# Shaping a Minibinder Against Phosphoglycerate Mutase

The target is a Bacillota protein annotated as a 2,3-diphosphoglycerate-independent phosphoglycerate mutase. The site spans strands and neighboring loops, where acidic side chains lie among nonpolar ones.

Target sequence: MKKKLYLMRHGQTMFNEQDRVQGVCDSPLTEKGKEQALYTRDHYFREREIQTDLAISSTQERASDTLELVTEQPYDRLKGIKEMSFGLYEGWLNKMVPRDWETSLPHYGGELFSDAGNRMKETLTEVMKQPDTESVLAVSHGCAIRAFLTACDMKPPRFNNCSVAELDWDPETGIFSLSEIWQNPLL

Starting 65-residue minibinder: MISRSERIRGWKIFRKMDLRGLSIEQKRRIVRALYGPDALNSRQFQNLVRNSRSSRSSRSSRSSR

The predicted pose of the binder on its target:
């Protein structure tokens, strides 16, 4: 029987609002970011009556803060689902990042896009192997989620804050498949 | 520290409980029973005690009728 993964992007932060690079650096959720999280809680998870057996977040506070608005569930914080590191570009305006950043960031102390995708896939696969769970909530980050979907041979869409990728995981094959992208409408 | 499997099982039980009317100490005993004697050393479980409500509770205090 396939298991469910609900992979969610954290809510808007100050750096998102300022259009600044936010990989390993962190900034607090805005009031809009909190509203986005509560909207996803109410109009996705609660409305669809989705309950999860296991909850995890990235070790970055913006992800944990978002998760805590969505559920009361005790959760793990895992380094494997952190955002990409952007190296020396951390905190810069997004428009200043080189066009070839997906391959060039290691020259600036950042992370290769494909390496982020591979670590996301490895971490989430290990989580999905957990016995006694059929459903997992995971809160992660925009580039990390795109990298994960790419590592799973999917074409990632644009991914708004507090949007959810609903995935199936087949325990016999170890393969993820995308069921739905639910986009949070609060921009 | 309890295992992830024990935490999953504890959550499956906890989310079904009716905790209305229980004292803080009664809620603490429940959390320790489900998650271990040292669970309340963690902020997540402290929050579970403070923020908990029944997943199936009726309206908690509507008395204006």
């Amino acid at each position: 029987m396939k298991k469910k993964l609900y992979l969610m992007r954290h809510g808007q932060t100050m750096f998102n609002e300022q259009d600044r690079v936010q990989g390993v650096c962190d900034s607090p959720l805005t009031e809009k970011g909190k509203e986005q999280a509560l909207y996803t809680r109410d109009h996705y998870f609660r409305e669809r009556e989705i309950q999860t057996d296991l909850a995890i977040s990235s070790t970055q506070e913006r992800a944990s803060d978002t998760l805590e608005l969505v559920t009361e569930q005790p959760y793990d914080r895992l380094k494997g689902i952190k955002e990409m590191s952007f190296g020396l570009y951390e905190g810069w305006l997004n428009k200043m990042v080189p066009r070839d950043w997906e391959t060039s960031l290691p020259h600036y102390g950042g992370e290769l896009f494909s390496d982020a995708g591979n670590r996301m896939k490895e971490t989430l696969t290990e989580v999905m192997k957990q016995p006694d769970t059929e459903s997992v909530l995971a809160v992660s980050h925009g580039c990390a989620i795109r990298a994960f979907l790419t590592a799973c041979d999917m074409k990632p869409p644009r991914f708004n804050n507090c949007s959810v990728a609903e995935l199936d995981w087949d325990p016999e094959t170890g393969i993820f498949s995308l069921s739905e992208i639910w986009q949070n409408p609060l921009l | 520290m309890i295992s992830r499997s024990e935490r999953i099982r504890g959550w499956k039980i906890f989310r079904k409980m009716d905790l209305r009317g229980l004292s803080i100490e009664q809620k603490r005993r429940i959390v320790r029973a489900l998650y271990g004697p040292d669970a309340l050393n963690s902020r997540q479980f402290q929050n579970l005690v403070r923020n908990s409500r029944s997943s199936r509770s009726s309206r908690s205090s509507r008395s204006s009728r």

All structures here are computed, and each verdict on binding is a prediction from the modeled interface, not a measurement.

Initially, binder helix 1 lies across target Asp53, Leu54, Pro74, Asp76 and Gln130, while a binder loop meets target Pro74 and Tyr75. Each candidate adds mutations to the parent sequence, the best binder so far.

## Helix 1 and the binder loop

Arg4Leu/Gln44Asp/Leu48Trp is predicted to be unfavorable for binding. In the parent, Arg4 forms a salt bridge with target Asp76, and Gln44 hydrogen-bonds to the backbone of target Tyr75. The candidate cannot be placed reliably, so explanations are inferences: leucine cannot pair with an acid, and aspartate lacks glutamine's side-chain donor.

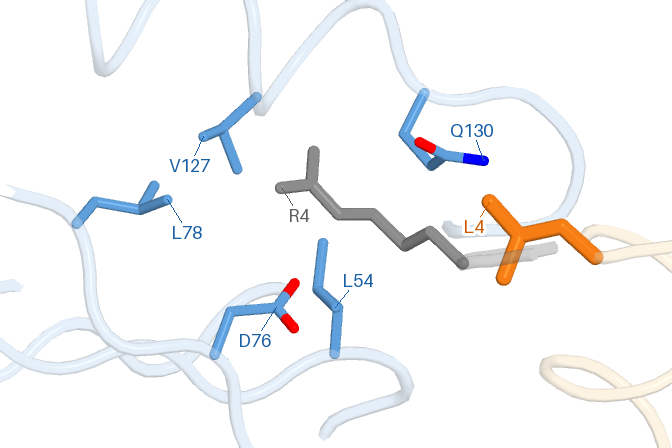
Arg4Leu overlaid on the parent pose, with the old side chain gray, the new one orange, and target residues including Leu54 and Asp76 blue. Here and below, any dashes link polar atoms that lie close in one sampled model; the description keeps to bonds found in a majority of the models.

Given Ile8Lys/Tyr35Leu/Gln44Tyr, the model expects diminished binding. Binder Ile8 originally rests against target Asp53, Leu54 and Gln130. No dependable arrangement emerges, perhaps because lysine brings charge against target Leu54, or because the loop loses its glutamine.

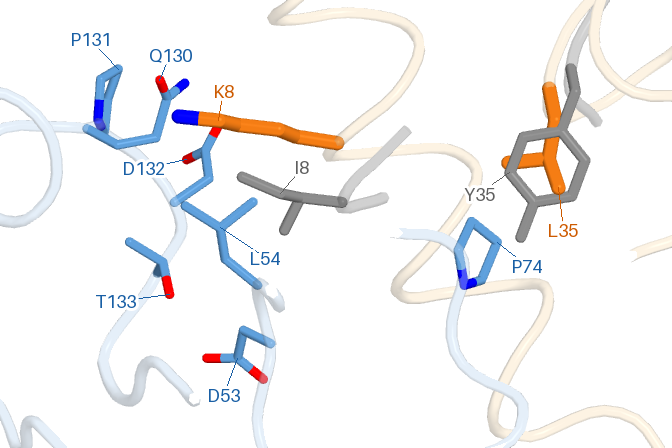
Ile8Lys/Tyr35Leu on the parent pose, near target Leu54, Pro74 and Gln130.

Predicted binding after Arg4Asn/Ser5Lys/Ile8Tyr is worse than that of the parent sequence. All three original helix 1 residues contact target Gln130, Ser5 through a hydrogen bond. The new contacts are uncertain, but asparagine forfeits the salt bridge and tyrosine may be too bulky.

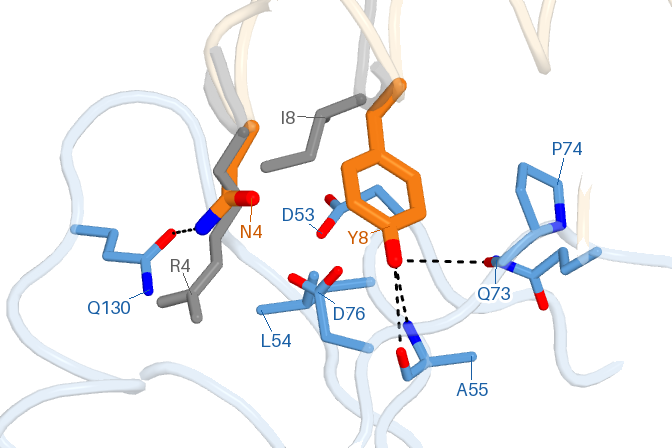
Arg4Asn/Ile8Tyr with target Leu54, Asp76 and Gln130.

Arg7Met/Gln26Glu/Phe45Tyr is computed to be unfavorable for binding. Binder Arg7 and Phe45 both lean on target Pro74, and Arg7 also pairs with target Asp76. Binder Gln26, in helix 2, has no lasting target contact. Without a trustworthy complex, the cause remains open.

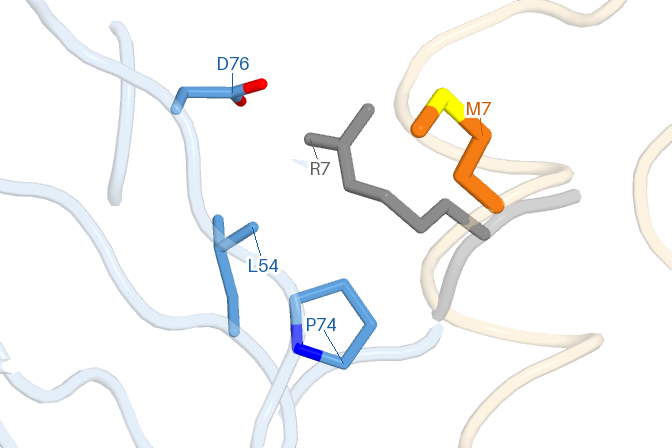
Arg7Met on the parent pose, beside target Leu54, Pro74 and Asp76.

With Ile8Ala/Arg15Glu/Asn51Tyr, the model expects weaker binding and finds no clear placement. Binder Arg15 had paired with target Asp53 and hydrogen-bonded to the backbone of target Thr52. Glutamate would probably repel that aspartate, while alanine offers less packing surface than isoleucine.

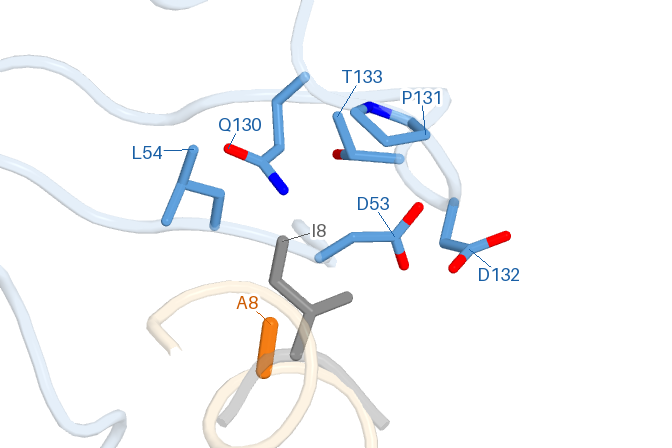
Ile8Ala on the parent pose, near target Asp53, Leu54 and Gln130.

Modeled binding after Arg4Phe/Ile8Trp/Asn51Ala is worse than the parent's, and the geometry is unresolved. Although binder Arg4 and Ile8 both touch nonpolar target Leu54, large rings may crowd this patch, and phenylalanine cannot replace the charge facing target Asp76. The starting design remains the parent.

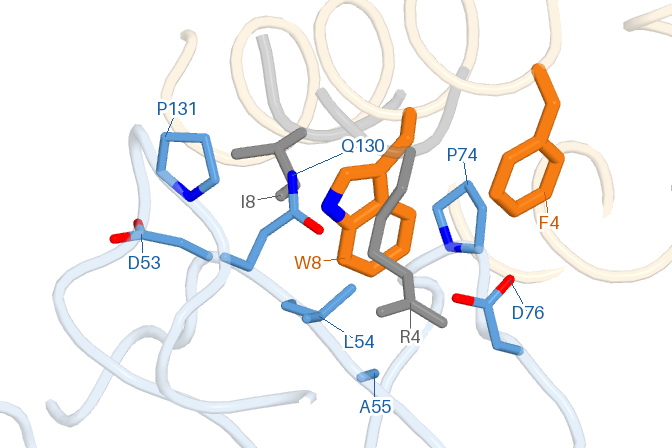
Arg4Phe/Ile8Trp on the parent pose, with target Leu54, Asp76 and Gln130.

## Around target Pro74

Arg7Met/Tyr35Phe/Phe45Tyr is predicted to be strongly favorable for binding, and this candidate becomes the parent sequence. Binder Met7 gives up the salt bridge to target Asp76 but lies against target Pro74 and Tyr75. In helix 2, Phe35 settles against that proline, which tyrosine only grazed, and binder Tyr45 keeps the loop's contact with it.

Nearby, binder Arg43 gains a salt bridge to target Asp65 and a hydrogen bond to target Tyr75. Binder Gln44 now bonds to that tyrosine's backbone through its own backbone.

The earlier candidate containing Gln26Glu shares Arg7Met/Phe45Tyr, so the difference lies in adding Tyr35Phe, keeping Gln26, or both. Plausibly, removing the hydroxyl lets the ring approach the nonpolar proline.

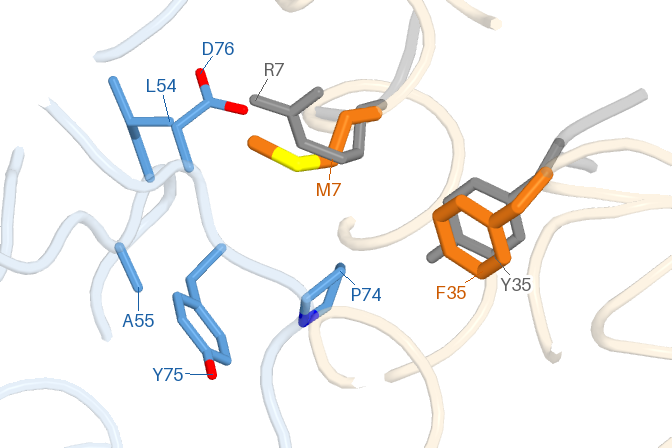
Arg7Met/Tyr35Phe with target Pro74, Tyr75 and Asp76.

Given Trp11Phe/Arg15Lys/Asn51Leu, the model expects greatly diminished binding, with no settled complex. Binder Trp11 and Arg15 both hydrogen-bond to the backbone of target Thr52, and the indole covers target Asp53, Glu72, Gln73 and Pro74. Phenylalanine is smaller and lacks a side-chain donor, while lysine may not reproduce arginine's bonding geometry.

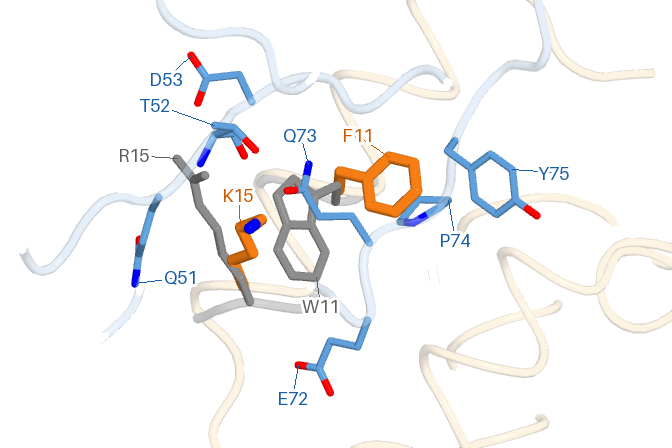
Trp11Phe/Arg15Lys on the parent pose, near target Thr52, Asp53 and Pro74.

Predicted binding after Ser5His/Trp11Tyr/Phe35Tyr is far worse than the parent's. Its contacts cannot be assigned. Histidine may disrupt the hydrogen bonds from binder Ser5 to target Gln130 and Asp132, tyrosine may fit the indole's place poorly, and the hydroxyl returns at binder position 35.

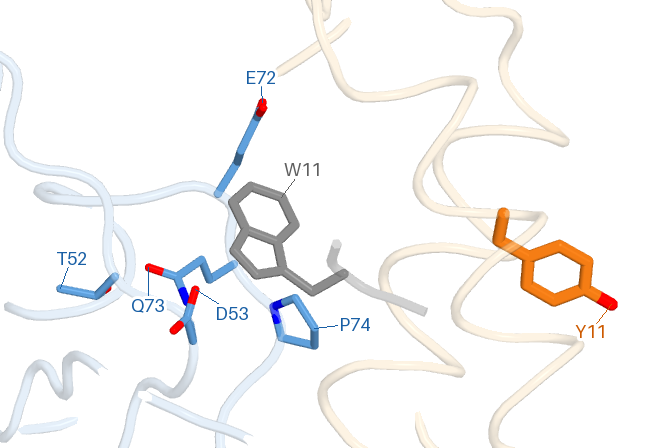
Trp11Tyr on the parent pose, beside target Thr52, Gln73 and Pro74.

Met7Ala/Tyr45Lys/Leu48Gln is modeled as highly unfavorable for binding. All three parent residues, including Leu48 in helix 3, press against target Pro74. Smaller or more polar replacements probably dismantle this hydrophobic cover, although no reliable structure shows how.

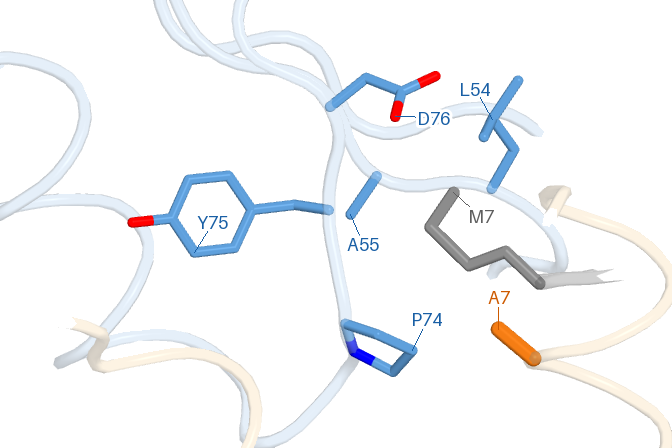
Met7Ala on the parent pose, near target Pro74 and Tyr75.

## Target Tyr75 and the surrounding acidic residues

With Ile8Val/Gln44Pro/Asn47Tyr, the model expects much weaker binding. Binder Val8 touches target Asp53 and Leu54 but no longer reaches Gln130 or Asp132. Binder Pro44 stays against target Tyr75 and Arg77 yet loses the backbone hydrogen bond, plausibly because proline has no amide hydrogen. Binder Tyr47 trades asparagine's bonds to the target backbone at Glu68 and Thr71 for one at Gln73. Its broader packing apparently does not compensate.

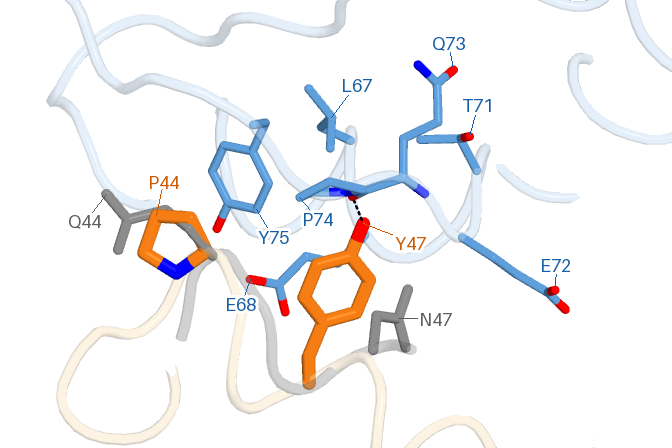
Gln44Pro/Asn47Tyr with target Glu68, Thr71, Gln73 and Tyr75.

Computed binding after Arg4Tyr/Trp11Leu/Gln44Phe is far worse than the parent's, and the binder's position is uncertain. In this parent, Arg4 pairs with target Asp76 and Glu126. Losing those salt bridges and the indole's hydrogen bond could outweigh any new aromatic packing.

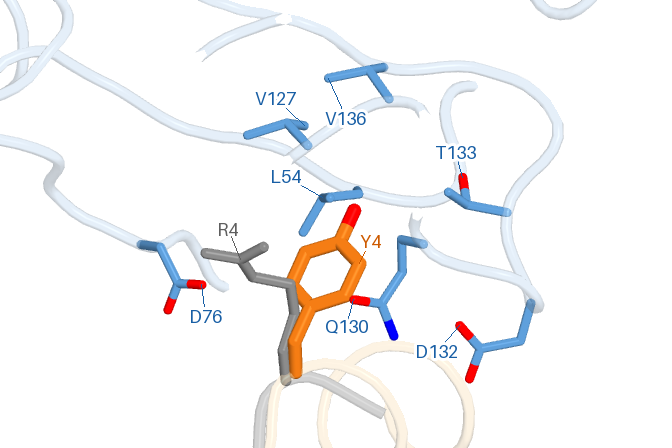
Arg4Tyr on the parent pose, with target Leu54, Asp76 and Gln130.

Arg15Gln/Arg43Leu/Leu48Val is predicted to be very unfavorable for binding. It removes the charges that binder Arg15 offers target Asp53 and binder Arg43 offers target Asp65 and Glu68. No convincing complex emerges, and the shorter valine may also fall short of target Pro74.

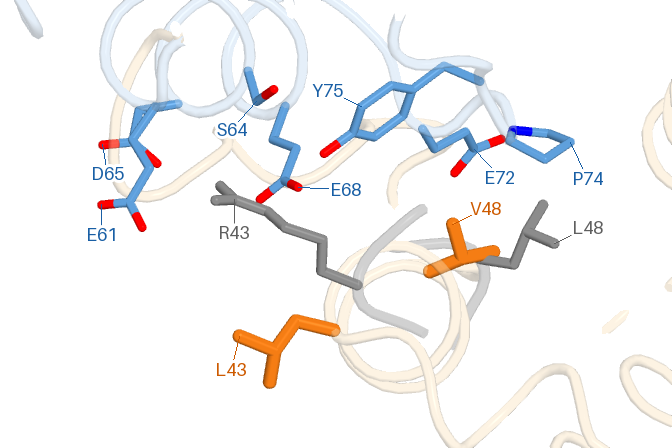
Arg43Leu/Leu48Val on the parent pose, near target Asp65, Glu68 and Pro74.

Given Arg4Thr/Met7Gln/Arg43Lys, the model expects sharply diminished binding and leaves the orientation undetermined. Lysine preserves the loop's charge, but threonine cannot form the salt bridges of binder Arg4. Glutamine probably suits the rings of target Pro74 and Tyr75 less well than methionine.

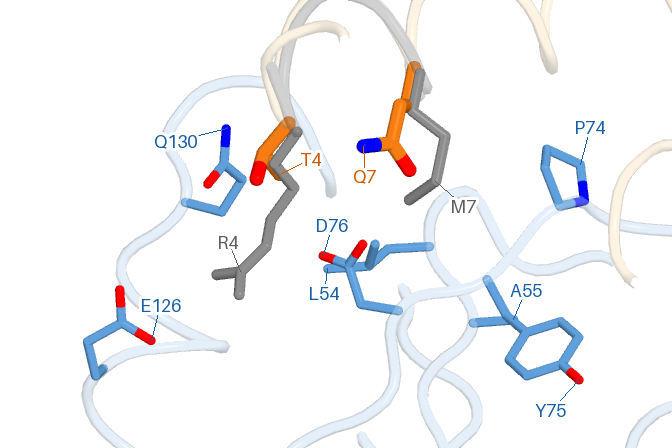
Arg4Thr/Met7Gln on the parent pose, with target Pro74, Asp76 and Glu126.

Predicted binding after Gln44Asn/Asn47Tyr/Leu48Tyr falls far below the parent's. The new interface is undefined. Shortening binder Gln44 may reduce packing against target Tyr75 and Arg77, while the tyrosines remove the hydrogen-bonding amide of binder Asn47 and may crowd helix 3.

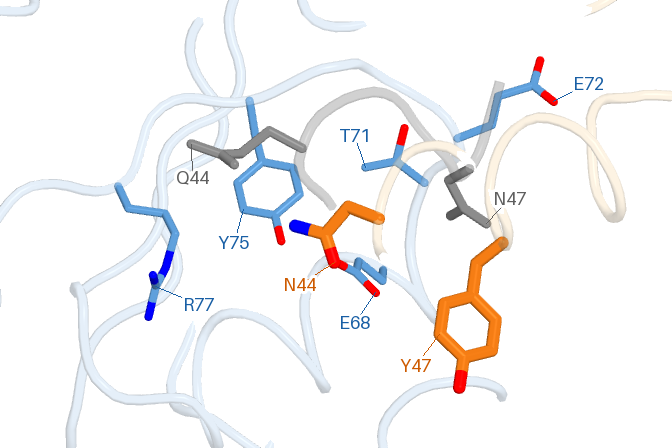
Gln44Asn/Asn47Tyr on the parent pose, beside target Glu68, Tyr75 and Arg77.

## Helix 2 and other binder surfaces

Phe35Leu/Arg43Lys/Asn51Asp is computed to be strongly unfavorable for binding, with no credible docking arrangement. Leucine may cover target Pro74 less fully, and lysine may not span arginine's polar partners. Binder Asn51 only brushes target Glu72, but aspartate there could introduce repulsion.

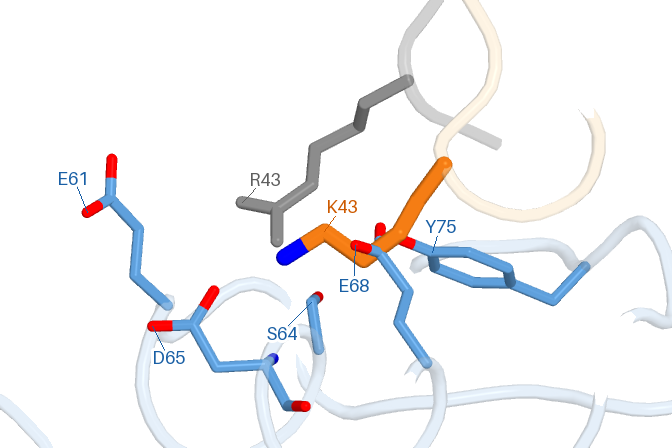
Arg43Lys on the parent pose, near target Asp65, Glu68 and Tyr75.

Given Ile13Glu/Ala33Glu/Ser42Ala, the model expects improved binding, and these mutations are carried forward. They lie in helix 1, helix 2 and the loop, respectively, and none touches the target consistently before or after. Contacts therefore do not explain the gain, though an effect on the binder's own fold is possible.

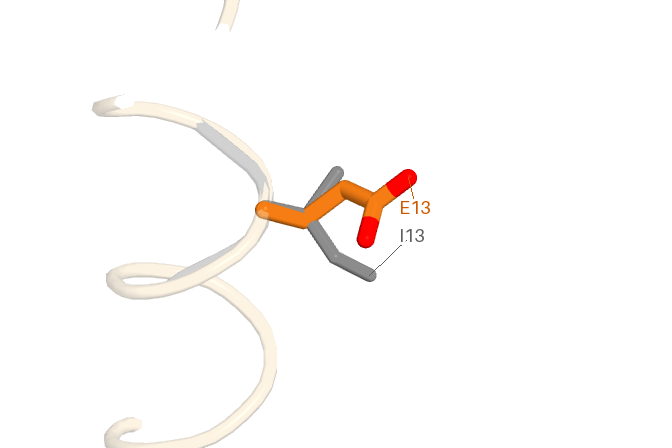
Ile13Glu, with no target residue close enough to be drawn.

## The whole interface

The best design combines Arg7Met/Tyr35Phe/Phe45Tyr with Ile13Glu/Ala33Glu/Ser42Ala. Its interface is modeled with confidence, and its predicted binding is far better than the starting design's.

Final sequence: MISRSEMIRGWKEFRKMDLRGLSIEQKRRIVRELFGPDALNARQYQNLVRNSRSSRSSRSSRSSR

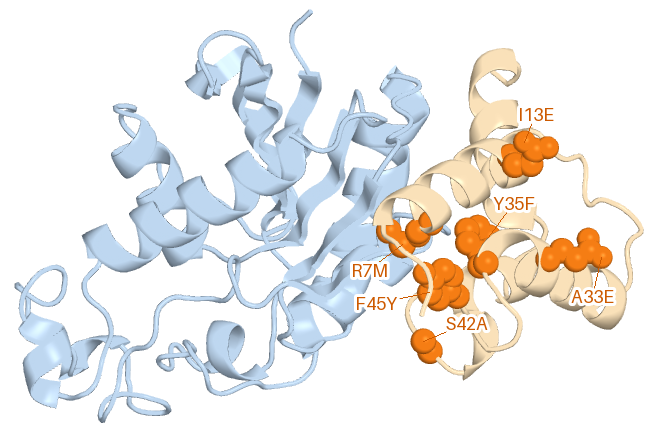
The final complex, with the target pale blue, the binder pale orange, and side chains that differ from the start as orange spheres.

Because mutations come in groups, preferences at single positions are inferences. The predictions favor a largely nonpolar cover for target Pro74, supplied by binder Met7, Trp11, Phe35, Tyr45 and Leu48, and a medium-sized aliphatic residue, binder Ile8, against target Leu54.

Around this core they favor arginines facing acids: binder Arg4 at target Asp76, binder Arg15 at target Asp53, and binder Arg43 at target Glu61, Asp65 and Glu68, despite nearby target Arg77. They also favor hydrogen bonds to the target backbone, from binder Trp11 and Arg15 to target Thr52, from the backbone of binder Gln44 to target Tyr75, and from binder Asn47 to target Glu68 and Thr71.

The predictions argue against replacing these arginines, shrinking binder Trp11, resizing binder Ile8, putting proline at binder position 44, or exchanging the cover of target Pro74 for small or charged side chains.